# Nanobody design against tRNA uridine(34) hydroxylase

Target, tRNA uridine(34) hydroxylase (possibly a single domain): MNERITILSAYSFVNIIEPANLIPKLLLVGKKKYIRGTILLANEGFNSSFSGSYENVNIVLKQLIALTGSKDVNVKINYSPVHPFQKLKVRLKREIIAMNVKDLNVDVFKGHYIEPKDWDEFITKQNVILIDTRNEYEIDIGTFKSAINPRTETFKQFPAWVQQNHALLQGKKIAMFCTGGIRCEKSTSLLKSIGYNEVYHLKGGILQYLEDTHNKNNLWQGKCFVFDDRRAVADDLYPAEGYWLHR

Starting nanobody, numbered sequentially along the chain: DVQLVESGGGLVQPGGSLRLSCAYSGSIFRIYIVDWYRQAPGKERELVAGILYVSGGYADSTNYADSVKGRFTISRDSAKNTVYLQMNSLKPEDTAVYYCNAFATTSSGAGDYWGQGTQVTVSS

Predicted starting complex, target first:
């Protein structure tokens, strides 16, 4: 059962005073433990996805939590027959997920989580607008039925889409989702900050929803894009056939 | 302060079953990982089974040492603040002191916490 490579994704919005100082420490432990993947660090927190043995990814996760001072970290696990990353990268960024909205504080303006088990009932209500916050190339291979596609090429374009679509959104309950949830931490915060009151997002994103509902009737259609060599996972969270990057 | 207490050990015949419990208490913000280790006399402590608490989901990620796969099952009951190790088809080589370890965050930061251990003896 555990001959597979473990893929761990973790993010946290936590104030990191000097994130560059963490780079050598994380590179050292990650290389010693044969981890591949990406760890993004910024003053606003960290965003990571990395692969290795179960024990070794946990060692790196423990270091991330300890070094950043995070008290509550979003953690997800996937499995793959091989590493979906070629090397370990630890990078300093301005934002751990770039939306390019100045002074947005996700801790002050919080959207309401909807648990995966409650999602299907919620998004089928007549007064709910469902928005896929991912980019068009992700949406093209799978999304929820009736989800609005903002047709963005990058997440940085999402605020402009919101600004241009006030009339569509007024008076509605707004439900948003993305792959693992991190984009929606910012997108719901944006909408709350500009005055929308009924703003909701899928807790743990599409990946948590599929994990919780894949052997039941659910509302997901197609595959789910992932940002590594797998390119996509099926509804059972196994790598989708025909999507692997060559190599 | 975080406290871990193991229970459920004892003497059992080969082929028998035991269920170990690891009860945790204290001012905990978040449990991330609970592992069961064992240490037989004269041997190094070894990882037996682990459970990673996945955010927002009900499906946890579990891992097992090759020597116990198919025989042991780790699970949790968060309402009771307890992690279980169900041990089936026990063999004499499973004889050891079993320890639970939790990686958690508190107001003081992140850390590993250990229980005192519980003896499991598999003998005719």
């Amino acid at each position: 059962m555990n001959e597979r490579i473990t893929i761990l994704s973790a993010y946290s919005f936590v104030n990191i005073i000097e994130p560059a100082n963490l780079i050598p420490k994380l590179l050292l432990v990650g290389k010693k433990k044969y981890i591949r993947g990406t760890i993004l660090l910024a003053n606003e927190g960290f965003n990571s996805s990395f692969s290795g043995s179960y024990e070794n990814v946990n060692i790196v996760l423990k270091q991330l939590i300890a070094l950043t001072g995070s008290k509550d970290v979003n953690v997800k696990i996937n499995y793959s027959p091989v590493h979906p990353f070629q090397k370990l990268k630890v990078r300093l960024k301005r934002e751990i997920i770039a939306m390019n909205v100045k002074d947005l504080n996700v801790d002050v303006f919080k959207g309401h989580y909807i648990e995966p088990k409650d999602w299907d009932e919620f998004i089928t209500k007549q007064n709910v607008i469902l928005i896929d916050t991912r980019n068009e190339y992700e949406i093209d291979i799978g999304t929820f039925k009736s989800a609005i596609n903002p047709r963005t090429e990058t997440f940085k374009q999402f605020p402009a889409w919101v600004q241009q679509n006030h009339a569509l959104l007024q008076g509605k309950k707004i439900a948003m989702f993305c792959t693992g949830g991190i984009r929606c931490e910012k997108s719901t915060s944006l909408l709350k900050s500009i005055g929308y009151n009924e703003v909701y997002h899928l807790k743990g994103g599409i990946l948590q929803y599929l994990e919780d509902t894949h052997n039941k009737n659910n509302l997901w259609q197609g595959k789910c894009f992932v940002f590594d060599d797998r390119r996509a996972v099926a509804d059972d969270l196994y790598p989708a056939e025909g999507y692997w990057l060559h190599r | 302060d975080v406290q871990l207490v193991e229970s459920g050990g004892g003497l059992v015949q080969p082929g028998g079953s035991l269920r170990l419990s690891c009860a945790y208490s204290g001012s905990i913000f978040r449990i991330y990982i609970v592992d069961w280790y064992r240490q037989a006399p004269g041997k190094e402590r070894e990882l037996v089974a682990g459970i990673l608490y996945v955010s927002g989901g009900y499906a946890d990620s579990t891992n097992y040492a090759d020597s116990v796969k198919g025989r042991f099952t780790i699970s949790r009951d968060s309402a009771k603040n307890t992690v279980y190790l169900q041990m089936n088809s026990l063999k004499p080589e499973d004889t050891a002191v079993y320890y639970c370890n939790a990686f958690a965050t508190t107001s003081s930061g992140a850390g590993d916490y250990w229980g005192q251990g519980t003896q499991v003896t598999v003998s005719s």

All structures and binding effects described here are computed predictions, not measurements.

## 1. Position 103

Mutating phenylalanine 103 to glutamate in the binder's CDR3 is predicted to be strongly deleterious. The ring lies against Lys62 and Ile65 on a target helix, and without it no reliable binding mode emerges. A carboxylate probably cannot replace this nonpolar cover, even with a lysine nearby. The starting design remains the incumbent.

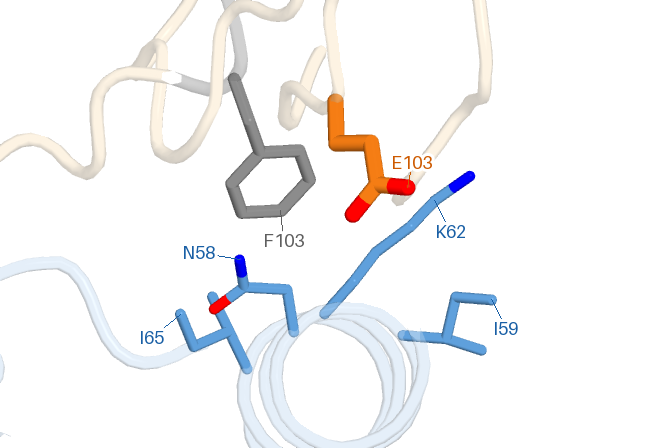
Phenylalanine 103 (old, gray) to glutamate (new, orange), with target Asn58, Ile59, Lys62 and Ile65 (blue). Each close-up shows one of several predicted models, with close polar atoms joined by dashes; some don't hold up in repeat predictions, and the text doesn't count them.

## 2. Positions 50, 56, 103 and 112

This variant combines glycine 50 to arginine, glycine 56 to serine, phenylalanine 103 to glycine and aspartate 112 to glutamate. It badly underperforms in silico and is dropped. It cannot be placed confidently on the target. Losing the Phe103 ring is a plausible cause, but the arginine could also crowd target Tyr54, which Gly50 grazes.

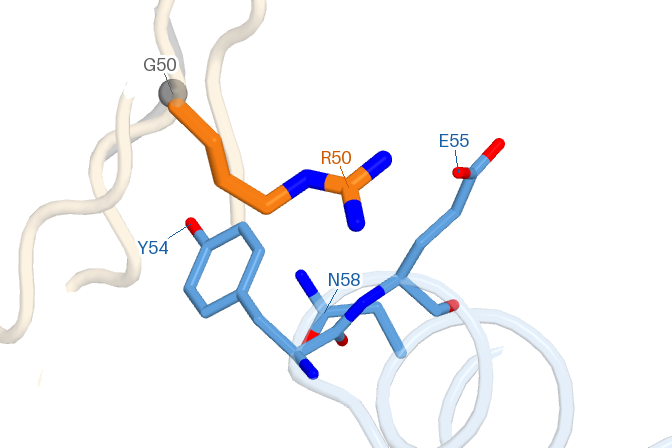
Glycine 50 to arginine, laid onto the incumbent's pose, with target Tyr54, Glu55 and Asn58.

## 3. Position 29

Phenylalanine 29 to tyrosine, in CDR1, is predicted to be neutral. Either ring rests against target Lys71, and the added hydroxyl finds no partner. The incumbent stays.

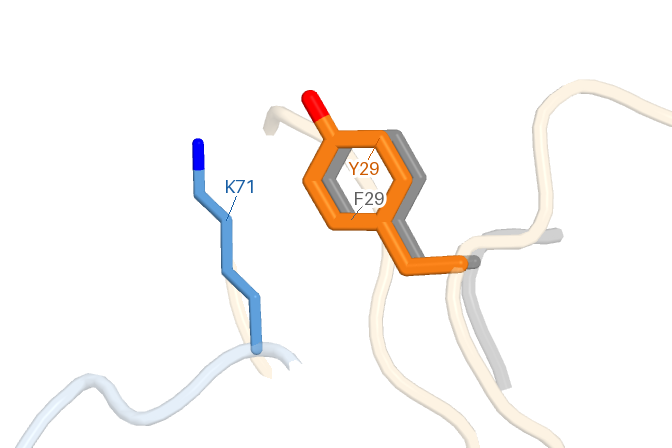
Phenylalanine 29 to tyrosine, with target Lys71.

## 4. Positions 32 and 54

Tyrosine 32 to phenylalanine, together with valine 54 to alanine, is predicted to strengthen binding, and this variant becomes the incumbent. In CDR1, Phe32 gives up the tyrosine's hydrogen bonds to the backbone of target Lys71 and Val73. It keeps the packing against target Ile65, Val73 and Val75 and adds Asp72, so this largely nonpolar patch may suit a plain ring. The binder's residue 54, in CDR2, only skims the target before and after. Neither mutation can be credited alone.

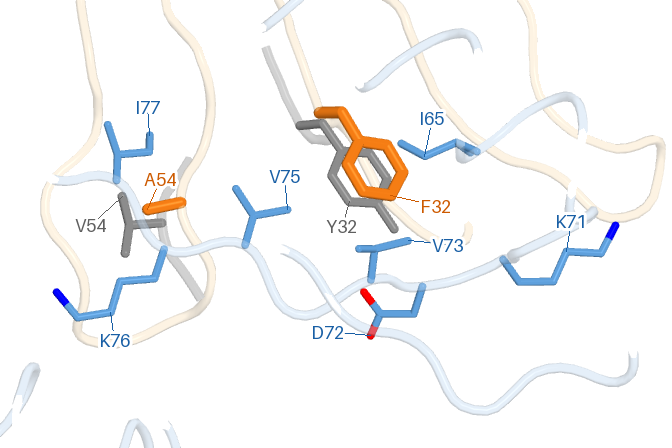
Tyrosine 32 to phenylalanine and valine 54 to alanine, with target residues including Ile65, Val73, Val75 and Ile77.

## 5. Positions 107 and 109

Serine 107 to tyrosine and glycine 109 to asparagine leave predicted binding essentially unchanged, and neither is kept. CDR3 residue 107 hydrogen-bonds to target Lys71 through its backbone, which may explain why the side chain can vary. Asn109 loses the glycine's faint contact with that lysine.

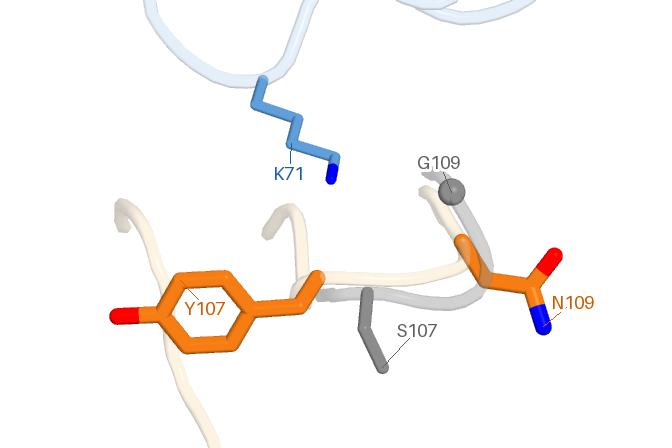
Serine 107 to tyrosine and glycine 109 to asparagine, with target Lys71.

## 6. Position 53

In CDR2, tyrosine 53 to phenylalanine makes no appreciable difference in silico. Both rings only brush target Val75, so the hydroxyl seems to matter little. The incumbent is unchanged.

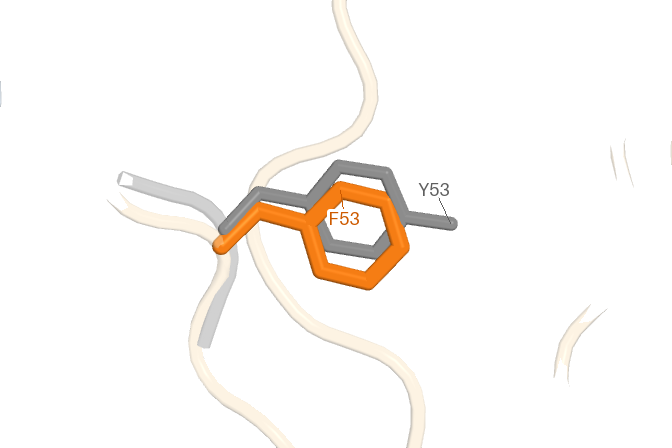
Tyrosine 53 to phenylalanine, with no target residue near enough to draw.

## 7. Position 33

Isoleucine 33 to glutamine is predicted to weaken binding sharply and is not kept. This CDR1 isoleucine sits against target Asn58 and Lys62, whereas glutamine retains only Asn58. A branched hydrocarbon probably fits the lysine's aliphatic stem better than a flexible, polar amide does.

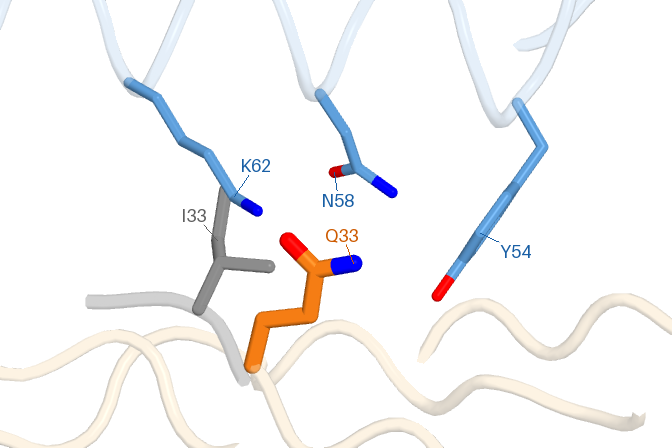
Isoleucine 33 to glutamine, with target Tyr54, Asn58 and Lys62.

## 8. Position 58

With tyrosine 58 to glycine, the variant outperforms the incumbent in silico and replaces it. The CDR2 tyrosine contacts target Lys76, Gly204 and Gln208 and hydrogen-bonds to the Gly204 backbone, while glycine just grazes Gln208 and Glu211. However, binder Ser55 now packs against target Val75, and the backbone of binder Ala59 bonds to target Glu211. Removing the ring apparently lets the loop settle into a better fit.

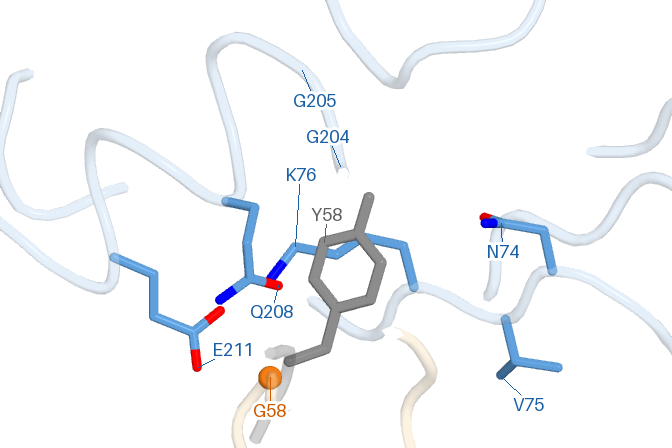
Tyrosine 58 to glycine, with target residues including Lys76, Gly204, Gln208 and Glu211.

## 9. Positions 29, 31, 57 and 112

The mutations here are phenylalanine 29 to serine, isoleucine 31 to valine, glycine 57 to serine and aspartate 112 to glycine. The set is predicted to be beneficial and gives the new incumbent. In CDR2, Ser57 hydrogen-bonds to target Gln208 and Asp212, and the backbone of binder Gly58 also bonds to Gln208.

These bonds may outweigh the losses: Ser29 keeps only slight contact with target Lys71, and the salt bridge from binder Asp112 to target Lys62 disappears. Residue 31 has no stable contact either way. The individual contributions cannot be separated.

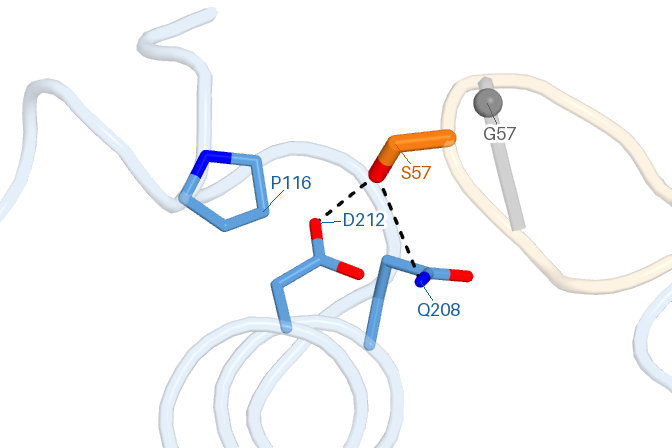
Glycine 57 to serine, with target Pro116, Gln208 and Asp212.

## 10. Positions 51 and 54

Isoleucine 51 to histidine plus alanine 54 to leucine is predicted to be highly deleterious, so the incumbent stands. Binder Leu54 reaches target Val75, and binder Ala110 gains contact with target Ile65. But binder Phe32 and Ser55 lose their packing against Val75, and binder residues 50 and 51 lose their backbone bonds to target Tyr54. The leucine may displace its neighbors, or the histidine may distort the base of CDR2.

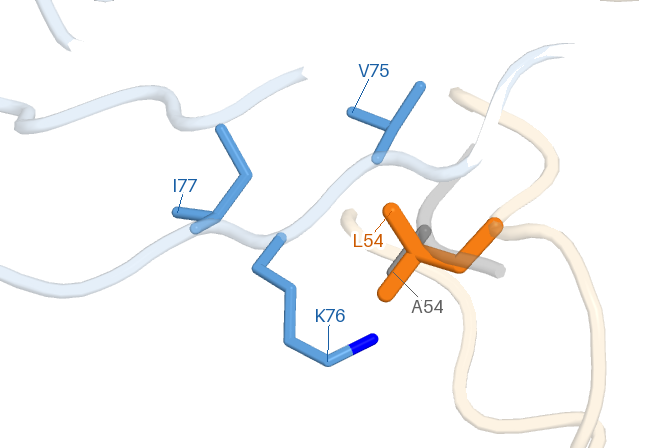
Alanine 54 to leucine, with target Val75, Lys76 and Ile77.

## 11. Position 109

A large loss in predicted binding follows from glycine 109 to proline, which is discarded. The glycine has only marginal contact with target Lys71, so contacts do not explain why the variant lacks a credible docked structure. Since asparagine is tolerated in variant 5, proline's rigid backbone may be what upsets CDR3.

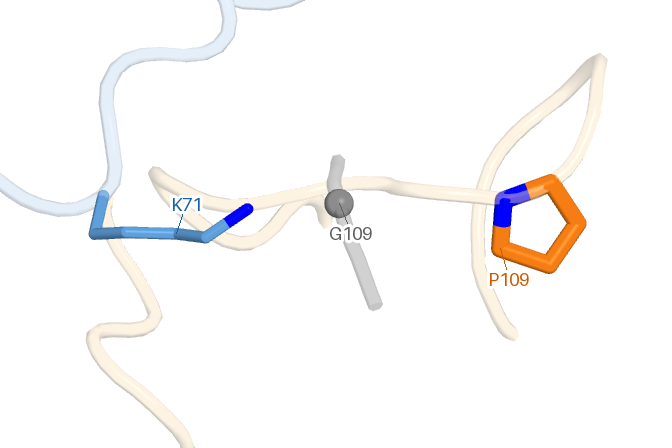
Glycine 109 to proline, laid onto the incumbent's pose, with target Lys71.

## 12. Positions 30 and 58

Pairing arginine 30 to tyrosine with glycine 58 to lysine underperforms by a wide margin in silico, and both are dropped. Tyr30 leans on target Lys71 but loses the arginine's salt bridge to target Asp72 and its bond to the Val73 backbone. Binder Lys58 contacts target Asn74 and Tyr113 in place of Gln208. The nanobody shifts, and binder Phe32 and Ile33 lose part of their packing. The lost charge pair, the renewed bulk at 58, or both could be responsible.

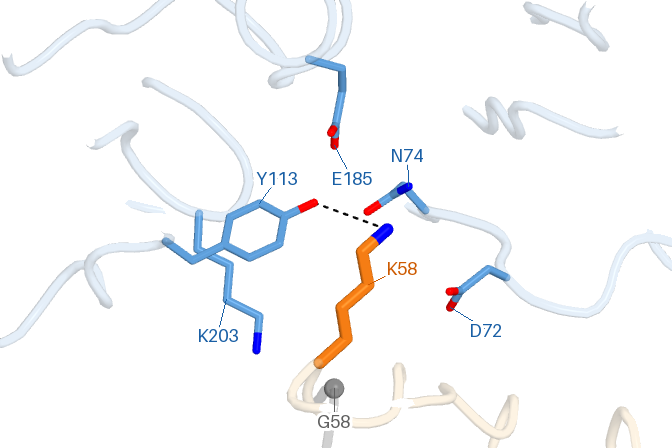
Glycine 58 to lysine, with the incumbent laid onto the new pose, near target residues including Asn74 and Tyr113.

## 13. Position 105

Threonine 105 to aspartate, in CDR3, is predicted to weaken binding greatly and is not adopted. The threonine rests against target Lys71 and hydrogen-bonds to its backbone. Aspartate trades that bond for a salt bridge with the same lysine, and the binder moves. Its Arg30 and Phe32 both lose contacts with target Val73. An exposed charge pair seems a poor substitute for a backbone bond that helps hold the loops in register.

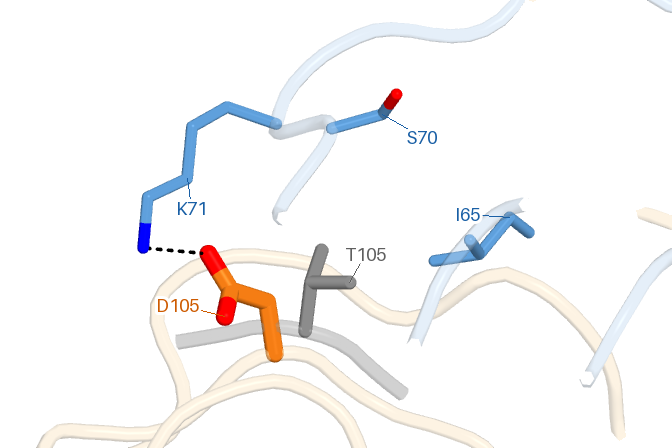
Threonine 105 to aspartate, with target Ile65, Ser70 and Lys71.

## 14. Positions 52 and 105

When leucine 52 to phenylalanine accompanies threonine 105 to aspartate, the result is predicted to be severely deleterious, and the incumbent remains. In CDR2, Phe52 contacts target Leu61, Val75 and Ile77 but gives up the leucine's contacts with target Tyr54 and Asn58. Asp105 again pairs with target Lys71 in a shifted complex. The aspartate alone is costly, so the ring's own effect is unclear.

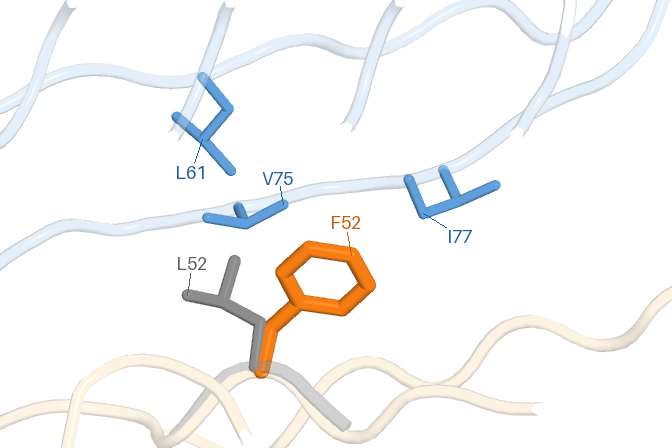
Leucine 52 to phenylalanine, with the incumbent laid onto the new pose, near target Leu61, Val75 and Ile77.

## 15. Positions 52, 55, 56 and 103

This variant carries leucine 52 to histidine, serine 55 to isoleucine, glycine 56 to tryptophan and phenylalanine 103 to tyrosine. It underperforms heavily in silico and is set aside. No dependable complex is modelled. Isoleucine lacks the hydroxyl that Ser55 can offer the target backbone at Val73 and Val75, histidine brings polarity near target Ile77, and tryptophan may crowd CDR2. Any of these, or the hydroxyl added at 103, could contribute.

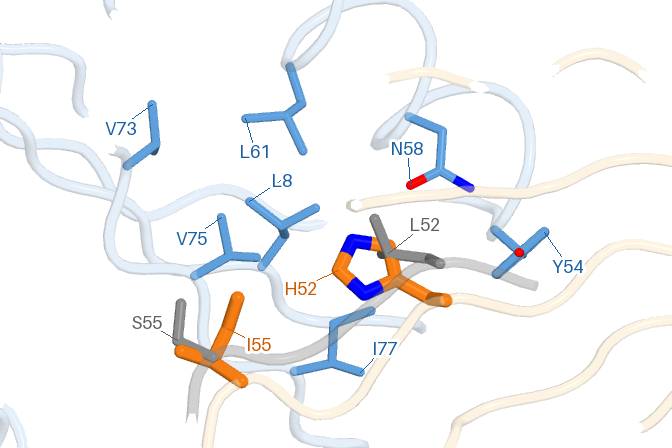
Leucine 52 to histidine and serine 55 to isoleucine, with target residues including Tyr54, Val73, Val75 and Ile77.

## 16. Positions 57, 103, 105 and 107

Serine 57 to alanine, phenylalanine 103 to serine, threonine 105 to phenylalanine and serine 107 to arginine are together predicted to weaken binding drastically. None is kept. The variant's position on the target is uncertain. It lacks the hydroxyls at 57 and 105 as well as the ring at 103, so several anchors are probably lost at once.

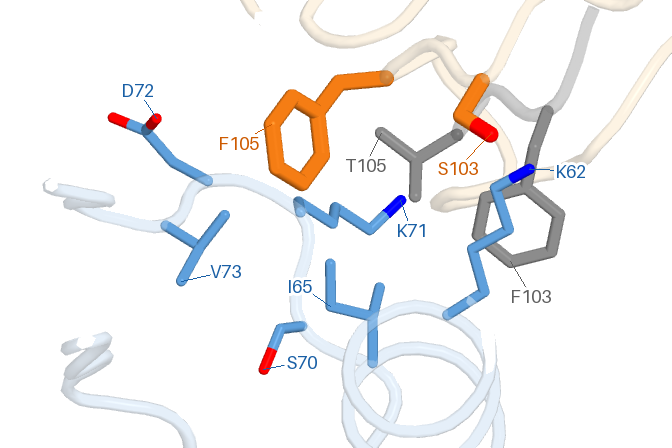
Threonine 105 to phenylalanine and phenylalanine 103 to serine, with target residues including Lys62, Ile65 and Lys71.

## The resulting design

The best design is variant 9, which also carries the mutations of variants 4 and 8. It far outperforms the starting nanobody in silico, and its interface is modelled with confidence.

Final sequence: DVQLVESGGGLVQPGGSLRLSCAYSGSISRVFIVDWYRQAPGKERELVAGILYASGSGADSTNYADSVKGRFTISRDSAKNTVYLQMNSLKPEDTAVYYCNAFATTSSGAGGYWGQGTQVTVSS

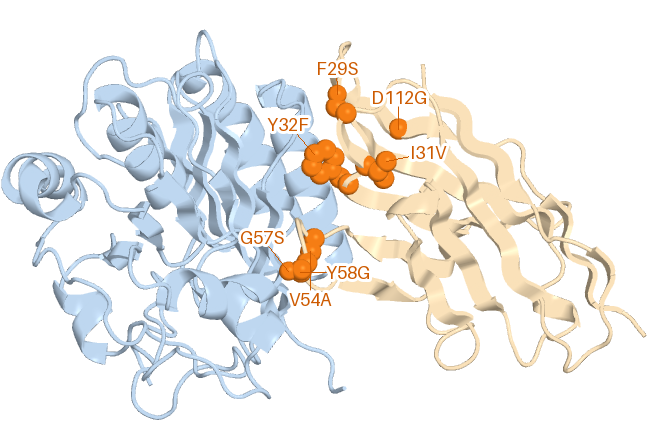
The final complex, with the target in pale blue, the binder in pale orange and the mutated side chains as orange spheres.

## What this target wants

The predictions favor nonpolar side chains along the target's Asn58, Lys62 and Ile65 helix and the neighboring Val75 and Ile77 strand. The binder supplies Phe32, Ile33, Leu52 and Phe103, and single mutations support 33 and 103 most directly.

Around this core, they favor well-placed polar groups. Binder Arg30 pairs with target Asp72, Thr105 bonds to the target's Lys71 backbone, and Ser55 bonds to its Val73 and Val75 backbone. Target Tyr54 is held by the backbone of binder residues 50 to 52 and by framework Ser61 and Asn63. Small residues suit binder positions 57 to 59, where Ser, Gly and Ala reach target Gln208, Glu211 and Asp212. Binder positions 29, 53 and 107 appear more permissive.

The models argue against glutamine at binder position 33, acidic residues at 103 or 105 despite the nearby lysines, proline at 109, and bulk at 58 and possibly 54. A new contact is a poor bargain when it displaces those already holding the nanobody in place.